# Nanobody substitutions against an Mth938-like domain-containing protein

The target was a bacterial Mth938-like domain-containing protein.

Target sequence: MLQLESIKDAYSFHSYDKHSAKLIKPDNNVHTNHSTENDLIEISSTTMIYKNVLKSDNLPASFNEFNEQCIENLLEYDAEIFLIGTGSSSRFPDKSILQYIAGNKLSIDFMDTGAASRTYNILTGEYRKVAVLIFFK

Starting nanobody, numbered sequentially along the chain: QVQLVESGGGLVQPGGSLRLSCVDSRSGVSYIITNWYRQAPGKERELVAALILSSLTKYADSVKGRFTISRDNAKNTVYLQMRDLKPEDTAVYYCNLLDMDTFRYLPWGQGTQVTVSS

Predicted starting complex, target first:
Amino acid sequence: MLQLESIKDAYSFHSYDKHSAKLIKPDNNVHTNHSTENDLIEISSTTMIYKNVLKSDNLPASFNEFNEQCIENLLEYDAEIFLIGTGSSSRFPDKSILQYIAGNKLSIDFMDTGAASRTYNILTGEYRKVAVLIFFK
Amino acid sequence: QVQLVESGGGLVQPGGSLRLSCVDSRSGVSYIITNWYRQAPGKERELVAALILSSLTKYADSVKGRFTISRDNAKNTVYLQMRDLKPEDTAVYYCNLLDMDTFRYLPWGQGTQVTVSS
């Protein structure tokens, strides 16, 4: 269990395992002390998360399929921090993708999905604009 | 257990430069947030600069354009390059690191004194 309370304007991670995660919905009501099961959303496929937006359509099923289009789609969000959760272990994308990132001077951080979930919660809890793409595979 | 060691401070005239270092004795460590704080006598500790993940930097308005935060991952060393120093920059400077493995800030070090006077 990573977090019990919702925050304004952003999803947060409640809990995760190697196959799925549960998210807390954004909430403008600061008096809510605990999220109920009805306030949780479960994700089990590749999902992009930014503020109050969740998208899982038309995303690669596994990190092995991570490509430039994933990056281009992620960069459309008005975020200052871009995270990639690489599944149960920390992985890097193909060399060509790393060269693309470096050549375009992009700031994208790769880490296992558990680390990405925790990092996202910390940074959004500090009101930073974080977009994260979470893989489970 | 883990002890951060700040160094590179000293006495310098206005307009001068210093480069502060912050060394973590461990190897292969990553940080979520790397901060430099400073504390002048009789004042509260204030944030001066931050490096978030690999490249996002933030600076206090009073030091923008004069200070640069950076990191050498091979040496586990964080730097604060200070240029065009002013008397109001006089303070003890501290690094403050949020560990990516434990998700906790490391204990404070002793800091390094920067004194800017004519």

All structures and binding effects here were computed, and none were measured.

## Design 1

With glycine in place of Leu53 and threonine in place of Ser54, the nanobody was predicted to bind far worse than the starting design, the first incumbent. In CDR2, Leu53 had rested against target Asp109, Thr119 and Leu123, while Ser54 made backbone and side-chain hydrogen bonds to that aspartate. No reliable pose emerged. Losing leucine's bulk or crowding the hydrogen bonds could have been responsible.

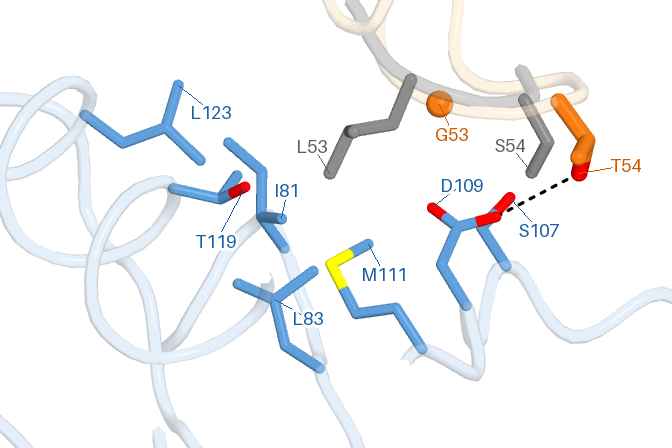
Gly53 and Thr54 near target Asp109, Thr119 and Leu123, with old side chains gray, new ones orange and target residues blue. Each close-up shows one of several predicted models, with close polar atoms joined by dashes; only those that persist from model to model count as bonds in the text.

## Design 2

Asparagine in place of Ser54 and aspartate in place of Phe103 came out far behind in the prediction. Phe103, in CDR3, had covered the target's helical residues Ala115, Arg118 and Ile122. A small, charged group probably suited that largely nonpolar surface poorly, despite the nearby arginine. Ser54's bonds to target Asp109 were also at stake, and the binder's position became uncertain.

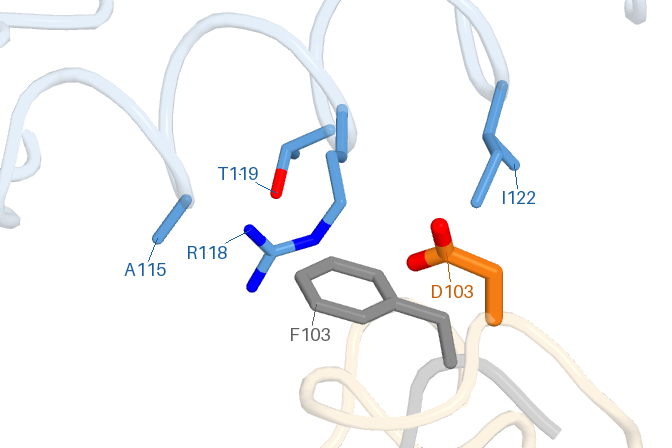
Aspartate in place of Phe103, with target Ala115, Arg118 and Ile122.

## Design 3

Tyrosine in place of Ile52, together with glutamate in place of Tyr105, was predicted to diminish binding sharply. The pose changed: Ile52 had contacted target Leu123 and Arg128, whereas Tyr52 lay against Asp109 and Met111. Tyr105 had grazed target Glu126, but Glu105 found no lasting partner. An oversized ring and repulsion between glutamates were both plausible causes.

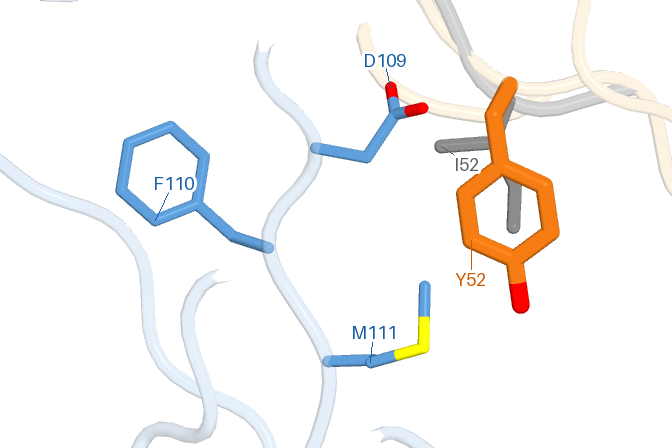
Tyrosine in place of Ile52 near target Asp109 and Met111, with the old binder overlaid on the new pose.

## Design 4

Methionine in place of Thr34 and arginine in place of Tyr105 came out ahead in the prediction. Arg105 turned a glancing contact with target Glu126 into a salt bridge, and binder Lys58 gained packing against target Arg128. Position 34, in CDR1, had no consistent target contact before or after. Charge pairing may have helped, though an indirect contribution from methionine could not be excluded. This became the incumbent.

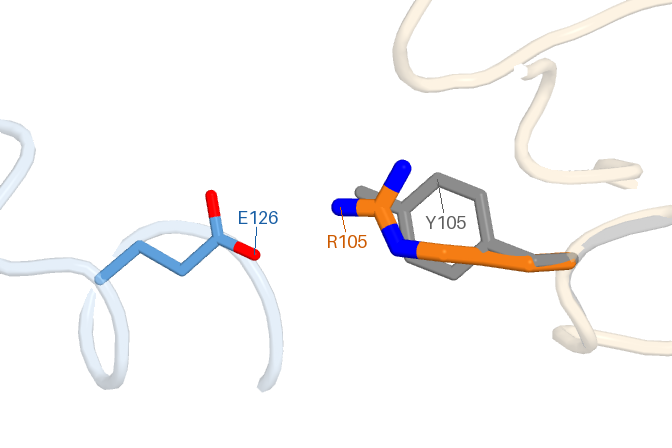
Arginine in place of Tyr105, with target Glu126.

## Design 5

A design with valine in place of Leu53 and arginine in place of Met100 was predicted to bind much worse than the new incumbent. Val53 still touched target Asp109 but lost Thr119 and Leu123, suggesting that it was too short to span the strand and helix. Arg100, like the methionine, only brushed target Met111, although its added charge may also have mattered.

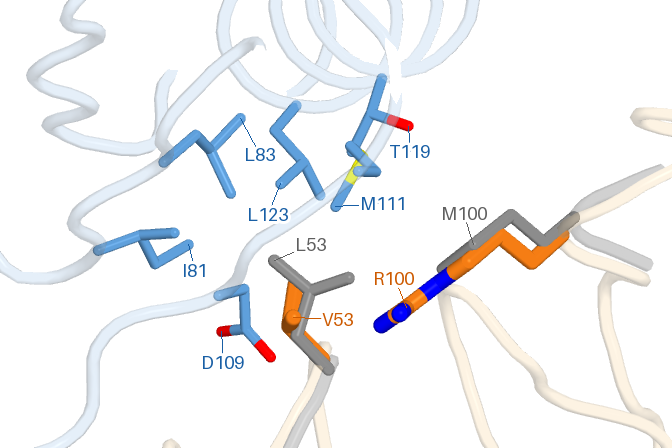
Val53 and Arg100, with target Asp109, Met111, Thr119 and Leu123.

## Design 6

Glycine in place of Ser54 and isoleucine in place of Leu98 were predicted to diminish binding. Gly54 kept neither hydrogen bond to target Asp109, while Ile98 preserved leucine's contact with target Ile122. Binder Ile32 also reached Ile122, but binder Ile33 and Leu53 lost target Leu123 and Thr119, respectively. The missing hydrogen bonds seemed the likelier cause.

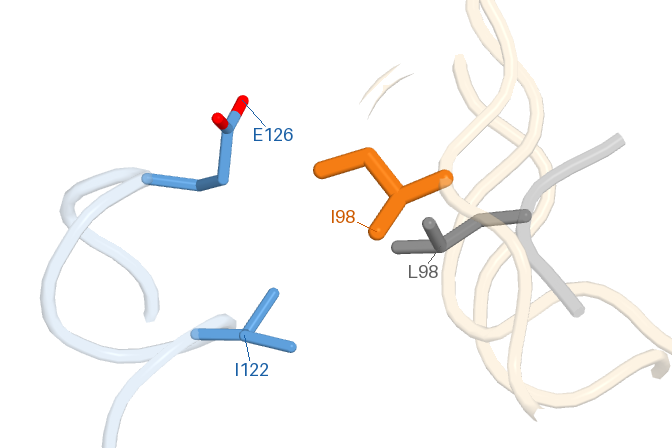
Isoleucine in place of Leu98, with target Ile122 and Glu126.

## Design 7

With phenylalanine in place of Leu56 and tryptophan in place of Phe103, the design came out behind in the prediction. Phe56 retained leucine's packing against target Glu80 and Ile81. Trp103 held target Arg118 and Ile122 but lost Ala115. Binder Ile52 gained target Ile81, while binder Leu53 and Lys58 lost their packing on Leu123 and Arg128, respectively. The two larger side chains may have disturbed the fit in this background.

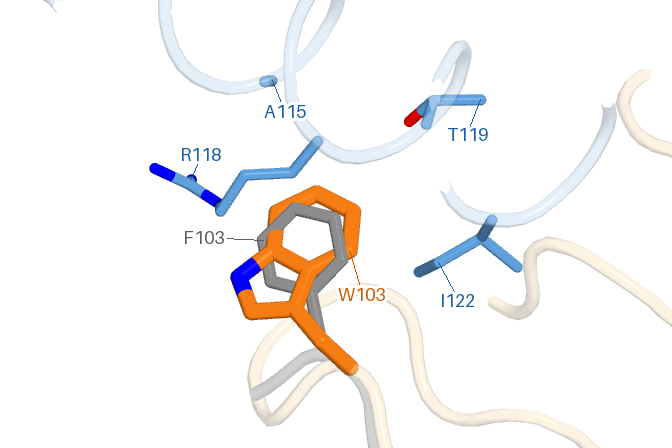
Tryptophan in place of Phe103, with target Ala115, Arg118 and Ile122.

## Design 8

Isoleucine in place of Leu98, paired with tryptophan in place of Phe103, was predicted to boost binding. Ile98 stayed on target Ile122, and this time Trp103 kept all of phenylalanine's partners: Ala115, Arg118 and Ile122. Binder Ile32, Ile33 and Met100 gained packing on target Ile122, Glu126 and Met111, respectively. Binder Lys58 left target Arg128, giving up packing but relieving a like-charge approach.

Each substitution had appeared in a losing pair, so context apparently mattered. Isoleucine's different branching perhaps helped the broad indole settle against the helix. Both were carried into the new incumbent.

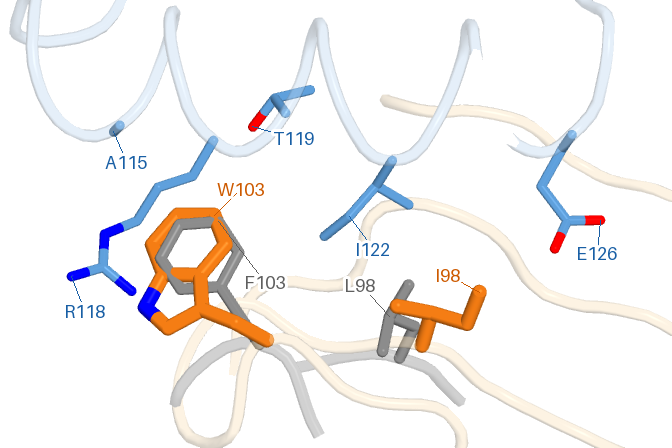
Trp103 and Ile98, with target Ala115, Arg118 and Ile122.

## Design 9

Phenylalanine in place of Leu56 and tyrosine in place of Arg105 were predicted to bind better than the incumbent. Phe56 took over leucine's contacts with target Glu80 and Ile81. The restored Tyr105 exchanged the salt bridge for a hydrogen bond and packing against target Glu126, which it had only skimmed at the start. Binder Ile32, Ile33 and Leu53 lost target Thr119, Glu126 and Leu123, respectively.

A positive charge at 105 was evidently dispensable, perhaps because tyrosine supplied both a donor and a flat surface. Neither substitution could be credited alone, and the pair joined the incumbent.

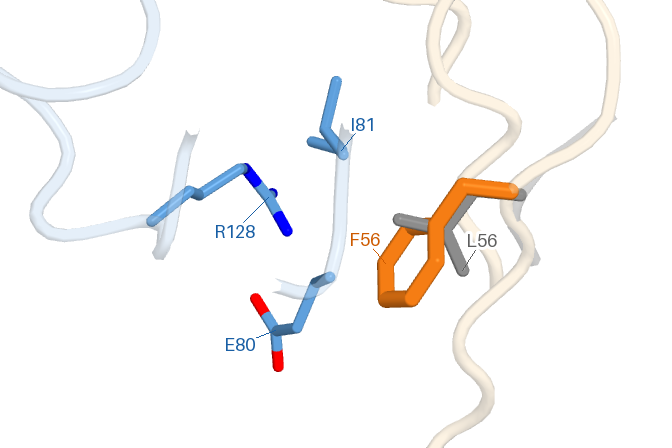
Phenylalanine in place of Leu56, with target Glu80, Ile81 and Arg128.

## Design 10

Threonine in place of Ile52 and serine in place of Tyr105 came out far behind in the prediction, with no dependable pose. Ile52 had been nestled against target Ile81, Leu123 and Arg128, where a smaller, polar residue probably fitted poorly. Serine kept a hydroxyl but presumably lacked tyrosine's reach toward target Glu126.

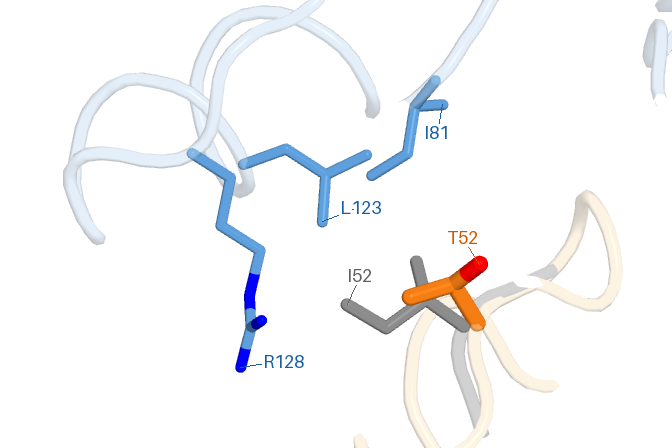
Threonine in place of Ile52, overlaid on the earlier pose with target Ile81, Leu123 and Arg128.

## Design 11

Glutamate in place of Arg104 and serine in place of Leu106 left predicted binding about the same. Neither CDR3 position made sustained contact with the target before or after, which probably explained why even a charge reversal was tolerated. The incumbent stayed.

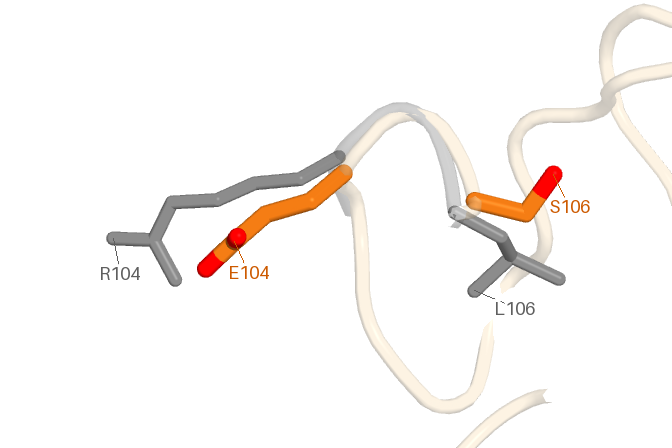
Glu104 and Ser106, with no target residue close enough to be drawn.

## Design 12

Asparagine in place of Ile98 and valine in place of Trp103 were predicted to diminish binding greatly. Asn98 scarcely reached target Ile122, and Val103 kept Arg118 and Ile122 but lost Ala115. Binder Met100 also lost target Met111, although binder Ile32 regained Thr119. Thinner hydrophobic coverage of the helix was a reasonable explanation.

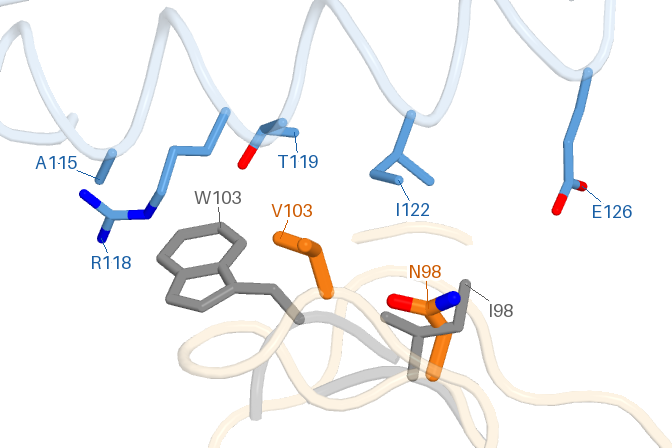
Val103 and Asn98, with target Ala115, Arg118 and Ile122.

## Design 13

With alanine in place of Ile52 and asparagine in place of Tyr105, the nanobody was predicted to bind far worse. It could not be placed with confidence. Alanine likely left a gap beside target Ile81, Leu123 and Arg128, while asparagine offered a shorter donor and no ring for target Glu126.

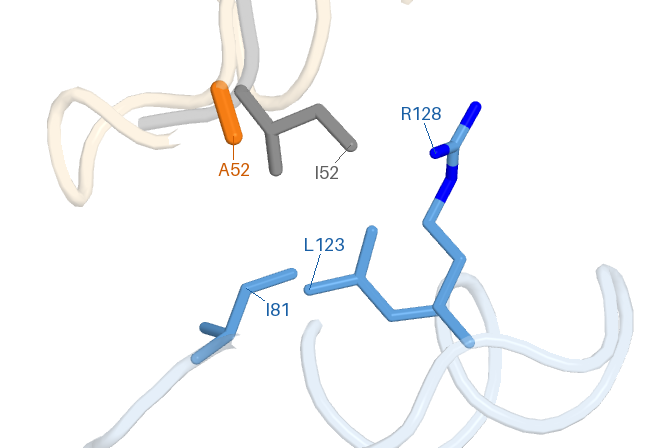
Alanine in place of Ile52, overlaid on the earlier pose with target Ile81, Leu123 and Arg128.

## Design 14

Leucine in place of both Ile52 and Tyr105 came out a long way behind in the prediction, again without a trustworthy pose. Leu52 preserved size and hydrophobicity but altered the shape presented to target Ile81, Leu123 and Arg128. Leu105 could not hydrogen-bond to target Glu126. Because every substitution at 52 came with one at 105, a strict need for isoleucine remained unproven.

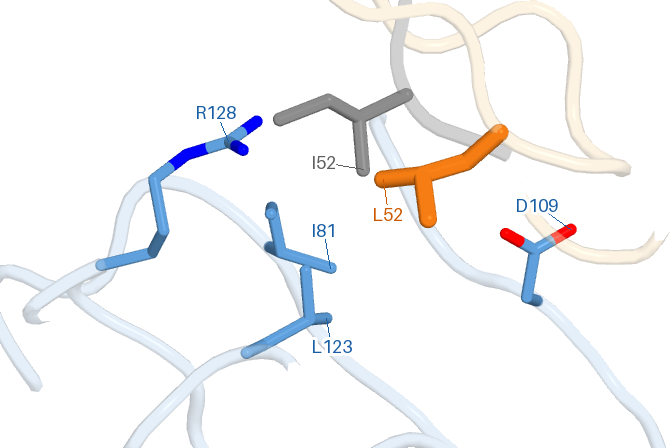
Leucine in place of Ile52, with target Ile81, Leu123 and Arg128.

## Design 15

Glycine in place of both Phe56 and Trp103 was predicted to diminish binding severely, and no convincing pose remained. The substitutions removed the rings that had covered target Glu80 and Ile81 in one patch and Ala115, Arg118 and Ile122 in another. Added loop flexibility may have compounded the loss.

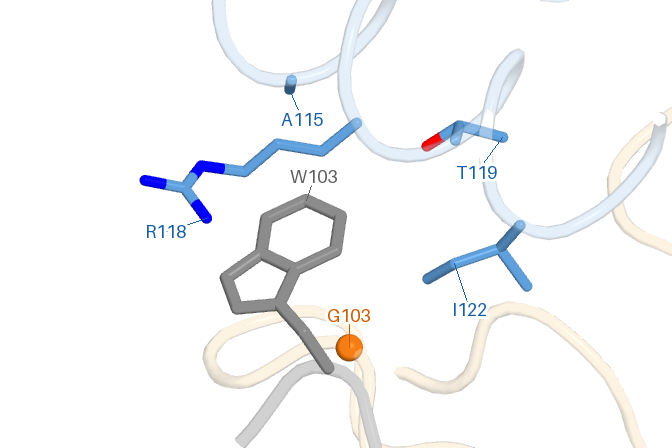
Glycine in place of Trp103, overlaid on the earlier pose with target Ala115, Arg118 and Ile122.

## What the target wanted from a binder

Design 9 was the best overall and was predicted to bind far better than the start, with a confidently modelled interface. It carried Met34, Phe56, Ile98 and Trp103, with the original Tyr105 restored.

Final sequence: QVQLVESGGGLVQPGGSLRLSCVDSRSGVSYIIMNWYRQAPGKERELVAALILSSFTKYADSVKGRFTISRDNAKNTVYLQMRDLKPEDTAVYYCNLIDMDTWRYLPWGQGTQVTVSS

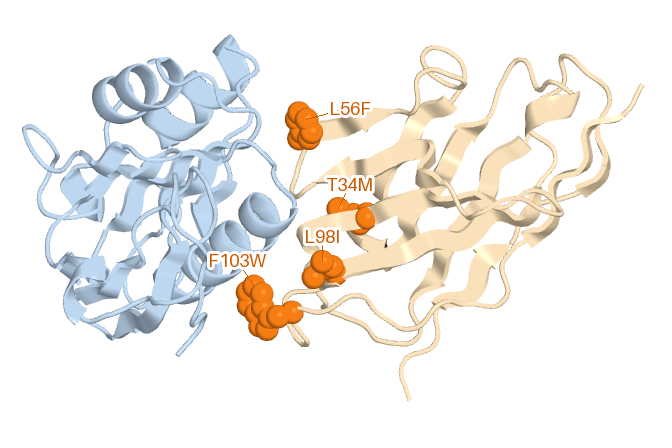
The final complex, with the target pale blue, the binder pale orange and side chains differing from the start as orange spheres.

In CDR2, the predictions favored hydrophobic side chains around a small hydrogen-bonding core. Ile52 met target Ile81, Leu123 and Arg128, Leu53 met Leu83, Asp109 and Thr119, and Phe56 covered Glu80 and Ile81. Between them, Ser54 and Ser55 bonded to target Asp109 and Ser107, respectively.

In CDR3, they favored a branched hydrophobe at 98 against target Ile122, a large aromatic at 103 across Ala115, Arg118 and Ile122, and a long hydrogen-bond donor at 105 for Glu126. Binder Met100 added packing on target Met111, while CDR1's Ile32 and Ile33, never varied, rested on target Leu123.

The predictions argued against shrinking the hydrophobic residues or making them polar, replacing Ile52 or Ser54, and facing target Glu126 with an acidic or short side chain. Positions 104 and 106 appeared tolerant. Since substitutions always came in pairs, these preferences were inferences, and the favored combination was Phe56, Ile98, Trp103 and Tyr105 together.